Researcher: The target is single-stranded DNA-binding protein from Streptomycetaceae.

Target sequence: MNETLVTVVGNVATEPETHVTATGVPMTRFRLATTARRWDAERGGWTDGSTSFFTVRAWRNLAGNVKESIGLGEPLLVQGRLRIREEEKDGRRYLSAEIEAVSVGHDLSRGLSRFTRGAPAPAAARGERTDQHRRTEPAAPEPPPAMAPVP

Starting binder: MSKMKKIALELLKEVLGKPPSPEELEAGTLFLYVVALNNLDKITPEFYEKFVKNYSDKEIRETLKKFYKLVKKHYKLVKEAFEEEISQ

Backbone model:
């Protein structure tokens, strides 16, 4: 699959929720609402365009930092890998736009943020794996490989 | 103007008795999307307080407090408008 790197700006539209995969990898998920701004040359000003929605997933250390730092309604900048998935809900098929986050931050053009350096995840919580006969509960997505950010 | 923003405008006019400021309209429109992305049973006073604390402006917070009650009353309208918008 070709990767599509994007940077999106928007507001947190759902409470960030943390899940742990069968292999012990933490993931925090939330929805992001983005509203495009367009220059309206006829009126000489900016106007709102359409609003788009993304599902954002943050993995490993980023998952914990997002859960601790990011709340409902907050303005964000999210950089990551875009995925378009077909999903089924209540017998209906739809497309969802998902971002596997590389970086998440508050959008300081919209407000203030207070920084605290995060602690590393405990090695036991990250590295321990039990032989559980391969859980066959496929609801959780597979974590992406750890990668350096694209410059 | 999106359908959701038109709904926010009309409901805010009802709350205020006058057109909302641009800041009030932006906040109200965002709130409608937040509400539409959640089930009705999650739209509690606690849910609302989490959203509103993002706004330091006291007047915006007071407006959103009145707006929240009206939005809950019209939840079906908001949800239908959202689903229509994303189906395009």
């Amino acid at each position: 699959m070709n990767e599509t790197l994007v940077t999106v700006v928007g507001n947190v539209a759902t409470e960030p929720e943390t899940h742990v995969t069968a292999t012990g990898v933490p993931m925090t998920r939330f929805r992001l609402a983005t509203t495009a701004r367009r220059w309206d040359a006829e009126r000489g000003g900016w106007t709102d365009g359409s609003t788009s929605f993304f599902t954002v997933r943050a993995w490993r250390n980023l998952a914990g930092n997002v859960k601790e730092s990011i709340g409902l309604g907050e303005p964000l900048l999210v950089q990551g890998r875009l995925r378009i998935r077909e999903e089924e809900k209540d017998g209906r098929r739809y497309l969802s736009a998902e971002i596997e986050a590389v970086s998440v931050g508050h959008d300081l053009s919209r407000g203030l943020s207070r920084f605290t350096r995060g602690a590393p995840a405990p090695a036991a919580a990250r590295g321990e794996r039990t032989d559980q006969h391969r859980r066959t509960e496929p609801a959780a997505p597979e974590p992406p490989p750890a990668m350096a950010p694209v410059p | 103007m999106s359908k959701m923003k038109k709904i926010a405008l009309e409901l805010l006019k009802e709350v205020l008795g006058k057109p909302p400021s641009p800041e009030e309209l932006e906040a109200g429109t965002l709130f409608l999307y937040v509400v539409a992305l959640n089930n009705l049973d999650k739209i509690t006073p606690e849910f609302y307080e989490k959203f509103v604390k993002n706004y330091s402006d006291k007047e915006i917070r007071e407006t959103l407090k009145k707006f929240y009650k009206l939005v809950k009353k019209h939840y079906k309208l908001v949800k239908e408008a959202f689903e229509e918008e994303i189906s395009q």

Modeller: Every structure and binding outcome here is computed, not measured.

Researcher: What does Tyr33Arg+Asn38Leu do to the binder?

Modeller: It is predicted to bind far worse than the start, with no reliable placement on the target. The binder's Tyr33 lies against target Thr51 and Phe53, while Asn38 only grazes target Ala13 and Thr14. Replacing a ring with a charge beside Phe53 may be costly, though both mutations could contribute.

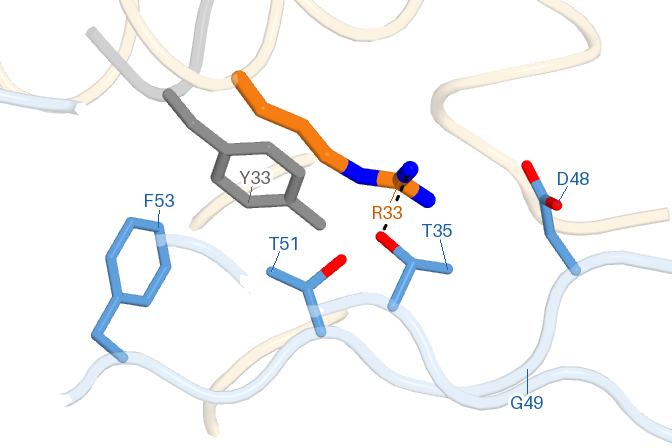
Tyr33Arg near target Thr51 and Phe53, with the old side chain gray, the new one orange and target residues blue. Only one of the repeated predictions is pictured each time, with dashes for its possible hydrogen bonds; only those that persist from model to model count as bonds in the text.

Researcher: And Phe47Ile+Phe51Ala, in helix 3?

Modeller: Predicted binding is again far worse, and the pose is uncertain. These binder rings rest on target Leu72 and Gly73, respectively, so shrinking both probably removes too much hydrophobic surface.

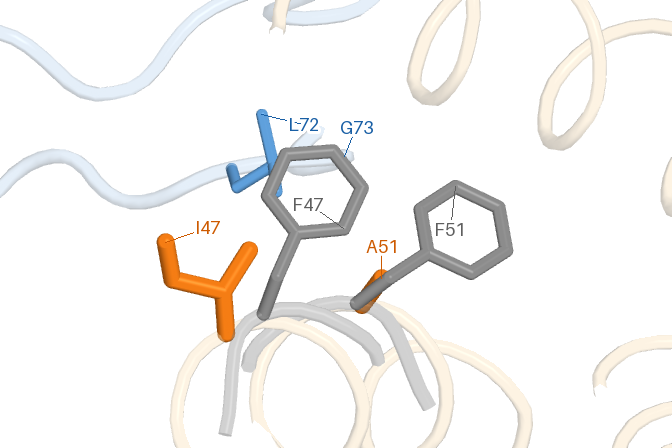
Phe47Ile and Phe51Ala by target Leu72 and Gly73.

Researcher: What about Glu26Leu+Tyr33Asn+Leu37Lys+Phe47Gln?

Modeller: That design is predicted to bind far worse and finds no dependable pose. The binder gives up Glu26's salt bridge to target Arg110, and three side chains that cover target Phe53 or Leu72 become strongly polar. The blame can't be divided.

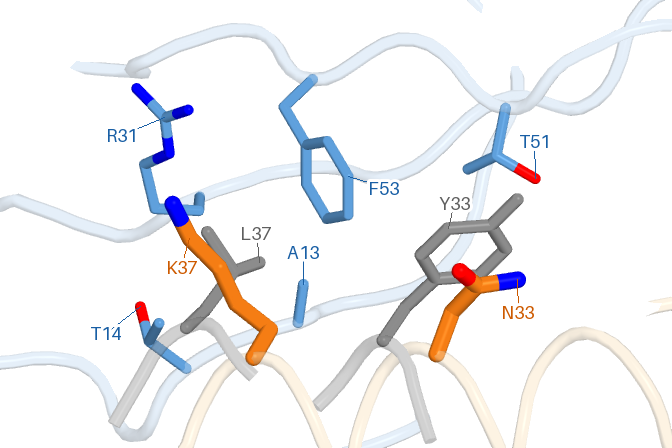
Leu37Lys and Tyr33Asn near target Ala13, Thr51 and Phe53.

Researcher: How does Val34Ile+Glu62Lys fare?

Modeller: It is predicted to bind better and becomes the running best. Binder Ile34 meets target Ala13 and Leu72 as valine did, with one more carbon. Binder Leu37 gains contact with target Thr14, while binder Phe51 loses Gly73. Position 62 has no lasting contact either way, and neither mutation can be credited alone.

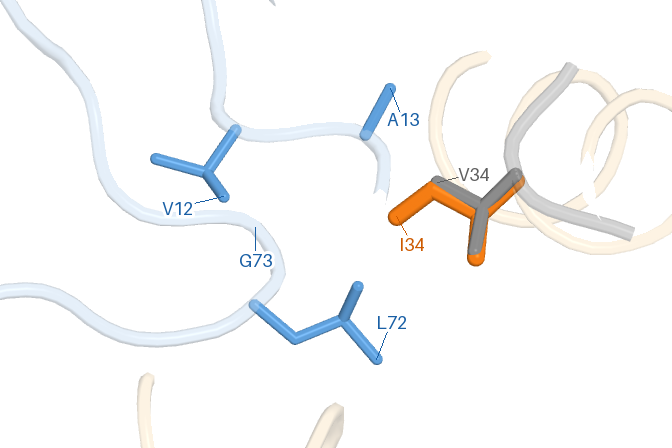
Val34Ile beside target Ala13 and Leu72.

Researcher: Building on that, Glu26Asn+Leu30Asn?

Modeller: Far worse binding is predicted, without a trustworthy pose. Asparagine lacks the charge for the salt bridge to target Arg110, and is probably a poor substitute for the leucine lying against target Asn11 and Gly73.

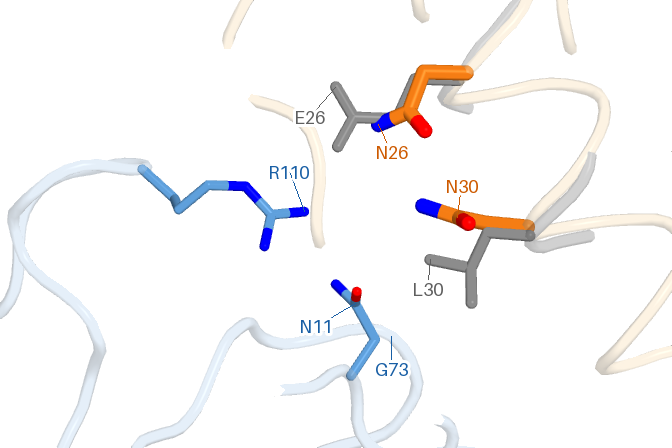
Leu30Asn and Glu26Asn, overlaid on the earlier design's pose, near target Asn11, Gly73 and Arg110.

Researcher: What happens with Tyr33Trp+Leu37Phe?

Modeller: The design is predicted to bind far worse. Binder Trp33 still touches target Thr51 and Phe53, and binder Phe37 keeps leucine's partners, target Ala13, Thr14, Arg31 and Phe53. The contacts don't explain the drop, though two enlarged side chains might crowd this patch.

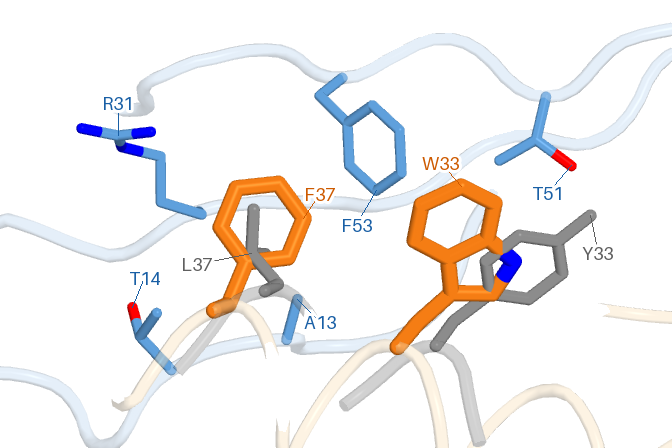
Tyr33Trp and Leu37Phe around target Arg31, Thr51 and Phe53.

Researcher: And Gly28Ala+Leu37Val?

Modeller: This pair is predicted to bind better, giving a new running best. The smaller binder Val37 keeps only target Phe53, and binder Glu85 gains a hydrogen bond to the backbone of target Thr51. Position 28 stays off the interface, but alanine may steady helix 2 better than glycine.

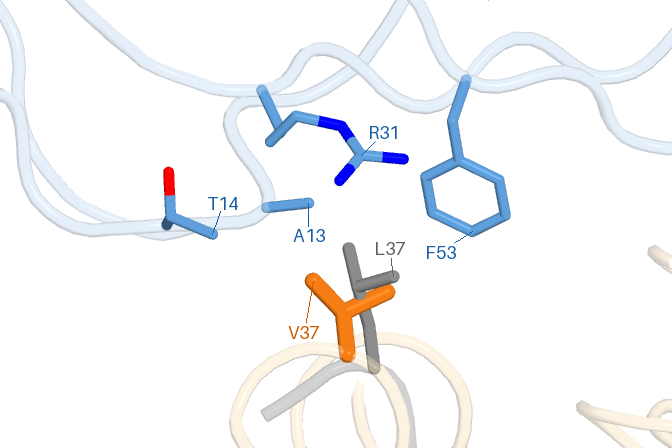
Leu37Val near target Ala13, Thr14, Arg31 and Phe53.

Researcher: What comes of Lys5Arg+Glu26Asp+Ala36Gly+Ile86Met?

Modeller: Predicted binding is better again, so all four carry forward. Binder Arg5 keeps the salt bridge to target Asp48, Met86 stays on target Phe53, and position 36 has no steady partner. Binder Asp26 pairs with target Arg37 instead of Arg110, despite nearing the negative Asp48.

Elsewhere, binder Lys42 gains a salt bridge to target Glu17, and Lys50 settles against target Glu15 and Leu72. Hydrogen bonds to target Thr51 and binder Leu30's contact with Gly73 disappear. No single change can claim the gain.

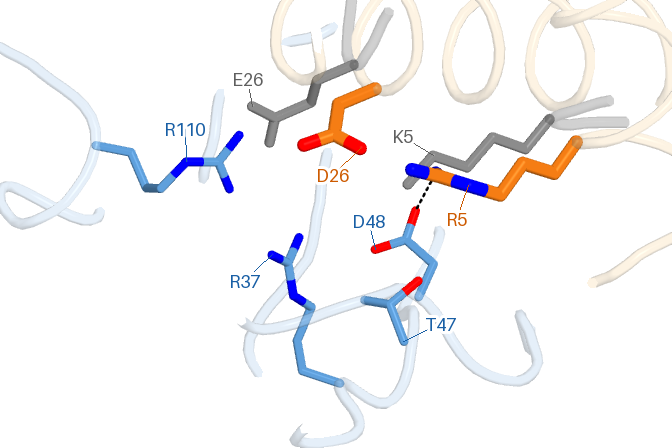
Lys5Arg and Glu26Asp among target Arg37, Asp48 and Arg110.

Researcher: How about Arg5Lys+Leu30Phe+Phe47Tyr+Asn54Gln?

Modeller: It is predicted to bind far worse. Binder Lys5 retains the salt bridge, Phe30 touches target Gly73 as well as Asn11, and Tyr47 stays on target Leu72. Gln54 preserves asparagine's hydrogen bond to the Leu72 backbone. Binder Lys50 loses its packing on target Glu15 and Leu72, but the contacts hardly explain so large a fall.

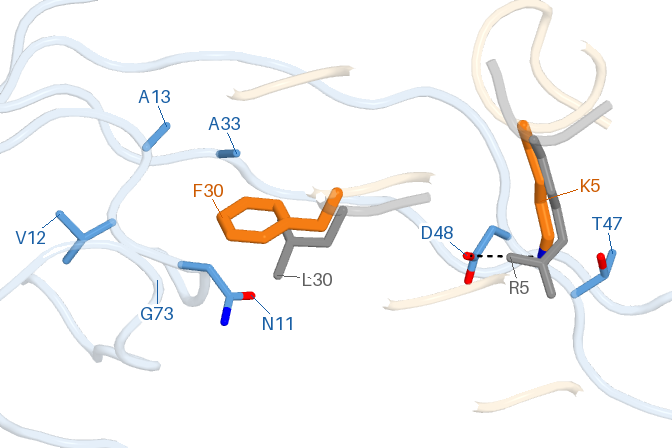
Leu30Phe and Arg5Lys near target Asn11, Asp48 and Gly73.

Researcher: And Leu30Tyr+Tyr33Glu+Lys42Leu+Phe47Ala?

Modeller: The prediction is far worse binding, with no settled pose. The binder loses its rings on target Phe53 and Leu72 and its charge opposite target Glu17, while adding bulk by target Asn11. Any of these could matter.

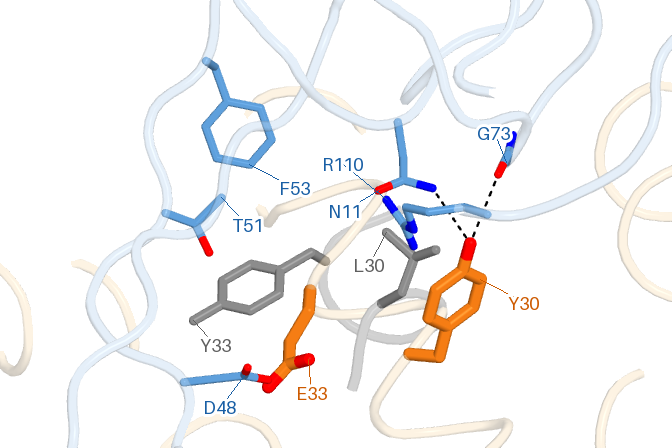
Leu30Tyr and Tyr33Glu near target Asn11, Thr51 and Phe53.

Researcher: What does Ile34Met+Phe51Asp do?

Modeller: That design is predicted to bind far worse. Binder Met34 still reaches target Ala13 and Leu72. Binder Phe51 only brushes target Leu72 and Gly73, and aspartate makes no steady contact. The ring may support the binder's own fold, though methionine could also be responsible.

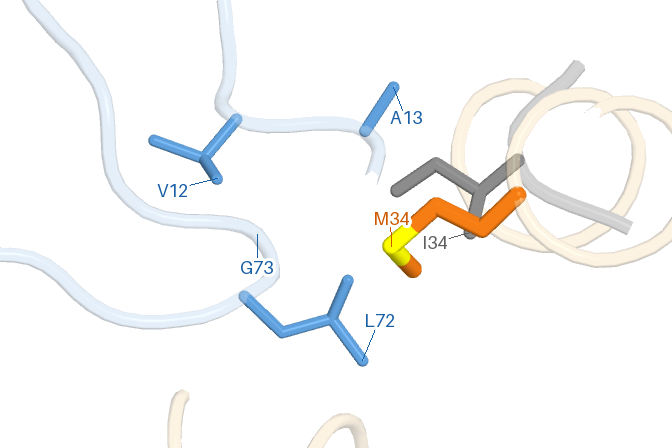
Ile34Met beside target Ala13 and Leu72.

Researcher: And the reversions Arg5Lys+Ile34Val?

Modeller: Predicted binding is about the same, and the running best stands. Binder Lys5 still pairs with target Asp48, and Val34 touches Ala13 and Leu72. Both positions seem to accept either residue, even as the salt bridges to target Glu15 and Glu17 lapse.

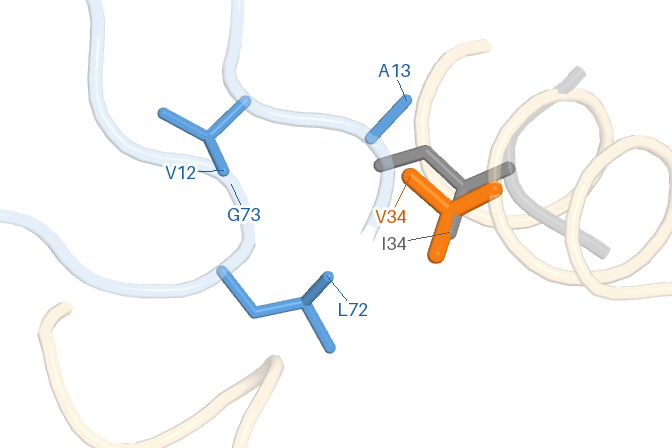
Ile34Val next to target Val12, Ala13 and Leu72.

Researcher: What about Arg5Gln+Asn38His+Phe47Ile+Lys50Ile?

Modeller: Together they are predicted to bind far worse. The binder loses its salt bridges to target Asp48, Glu15 and Glu17. Binder His38 leans on target Thr14, giving up asparagine's hydrogen bond to the Ala13 backbone, and Ile47 scarcely reaches target Leu72. These losses may add up.

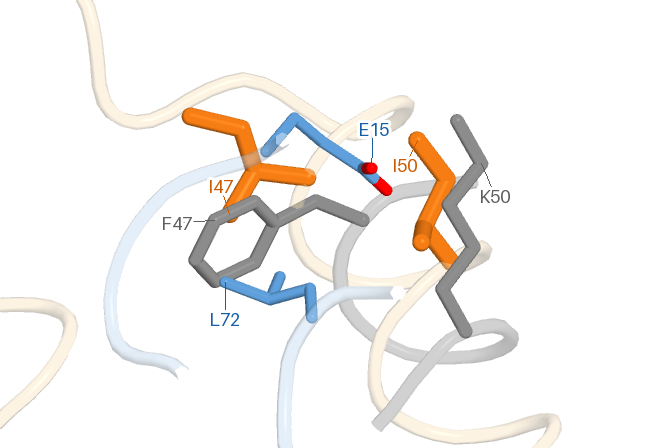
Lys50Ile and Phe47Ile by target Glu15 and Leu72.

Researcher: How does Phe47Leu+Lys50Glu compare?

Modeller: It is predicted to bind about equally well and isn't kept. Both new side chains stay on target Leu72. Binder Glu50 puts a like charge near target Glu15, and Lys42's bridge to target Glu17 goes, so those salt bridges appear dispensable.

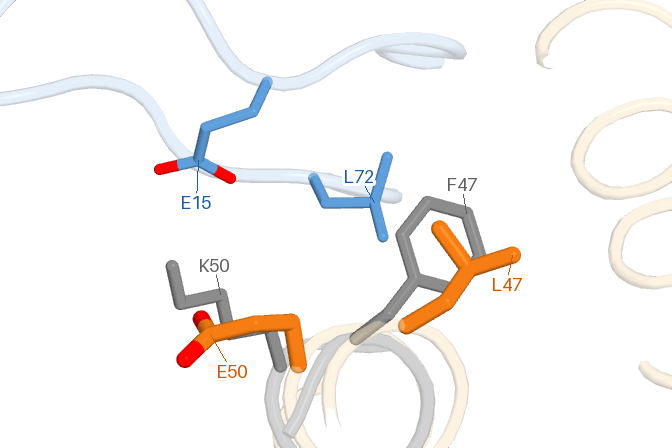
Phe47Leu and Lys50Glu by target Glu15 and Leu72.

Researcher: And Arg5Lys+Leu30Gln?

Modeller: Far worse binding is predicted. Binder Lys5 keeps its bridge to target Asp48. Gln30 touches target Asn11 and adds a hydrogen bond to the Gly73 backbone, while binder Lys50 slips off Leu72. Since Lys5 was tolerated alongside Val34, glutamine is the likelier cause, perhaps because the bond doesn't repay burying a polar group.

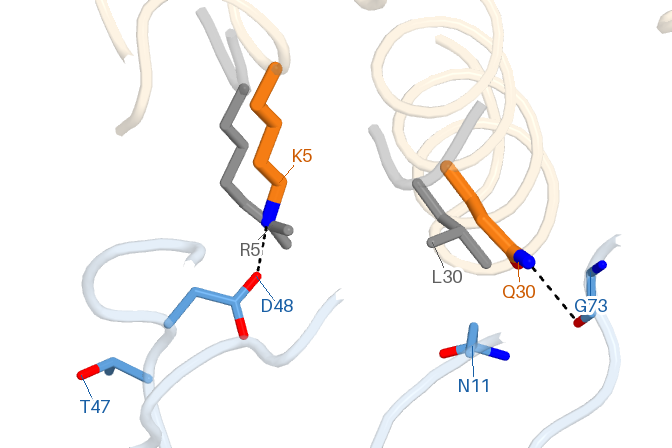
Leu30Gln and Arg5Lys near target Asn11, Asp48 and Gly73.

Researcher: What happens with Phe47Lys+Lys50Glu+Asn54Lys+Met86Gln?

Modeller: This design is predicted to bind worse. Binder Lys47 leaves target Leu72 to pair with Glu15, and Glu50 loses steady contact. Binder Lys54 keeps the backbone hydrogen bond and adds a salt bridge to target Glu74, while Gln86 stays on target Phe53. The new charge pairs apparently don't make up for lost hydrophobic packing.

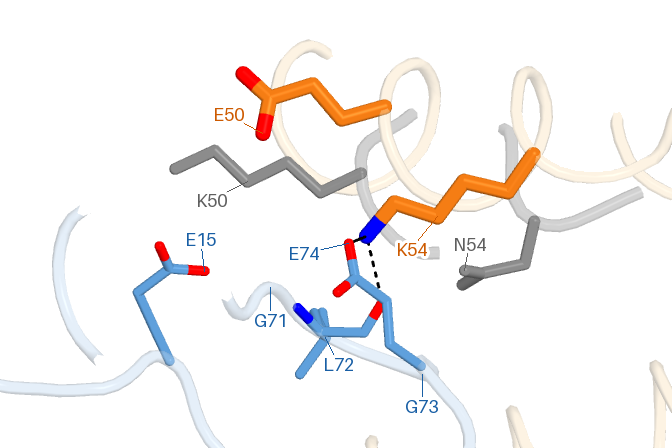
Asn54Lys and Lys50Glu near target Glu15, Leu72 and Glu74.

Researcher: And Val37Ser+Asn38Met+Lys50His+Asn54Met?

Modeller: It is predicted to bind far worse, with no reliable pose. Serine offers less hydrophobic surface to target Ala13 and Phe53, and histidine is unlikely to keep the bridge to Glu15. The methionines replace both binder asparagines that bond to target backbone, at Ala13 and Leu72, possibly removing useful anchors.

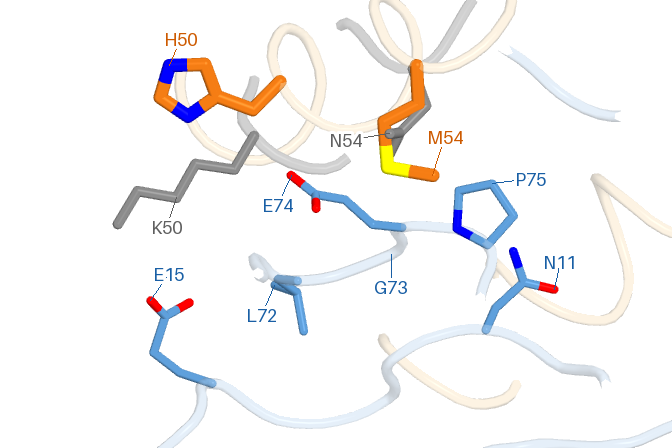
Asn54Met and Lys50His near target Glu15, Leu72 and Gly73.

Researcher: Which design is best overall?

Modeller: The one carrying Lys5Arg+Glu26Asp+Gly28Ala+Val34Ile+Ala36Gly+Leu37Val+Glu62Lys+Ile86Met. It is predicted to bind far better than the start, with a confidently modelled interface.

Final sequence: MSKMRKIALELLKEVLGKPPSPEELDAATLFLYIVGVNNLDKITPEFYEKFVKNYSDKEIRKTLKKFYKLVKKHYKLVKEAFEEEMSQ

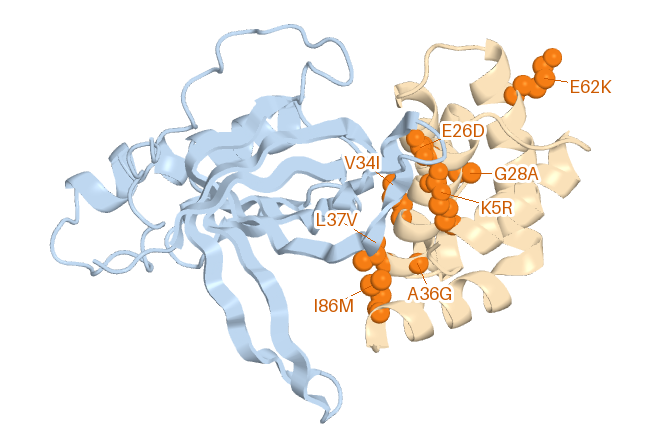
The whole final complex, with the target pale blue, the binder pale orange and side chains that differ from the start as orange spheres.

Researcher: What does this target want from a binder?

Modeller: The predictions favor hydrophobic cover on two patches, though mutations always came in groups, so individual preferences are inferred. Target Phe53 takes binder Tyr33, a compact Val37, Phe82 and Met86. Target Leu72 takes isoleucine or valine at binder position 34 and phenylalanine or leucine at 47. Binder Leu30 belongs against target Asn11, as every design replacing it is predicted to bind far worse.

Around these, the predictions favor binder Asn38 and Asn54 bonding to target backbone, arginine or lysine at 5 facing target Asp48, and an acid at 26 near a target arginine. The salt bridges to target Glu15 and Glu17 look optional.

Avoid strongly polar replacements at binder positions 30, 33, 37 and 47, rings at 30, enlarging 33 and 37 together, and removing the binder's Phe51.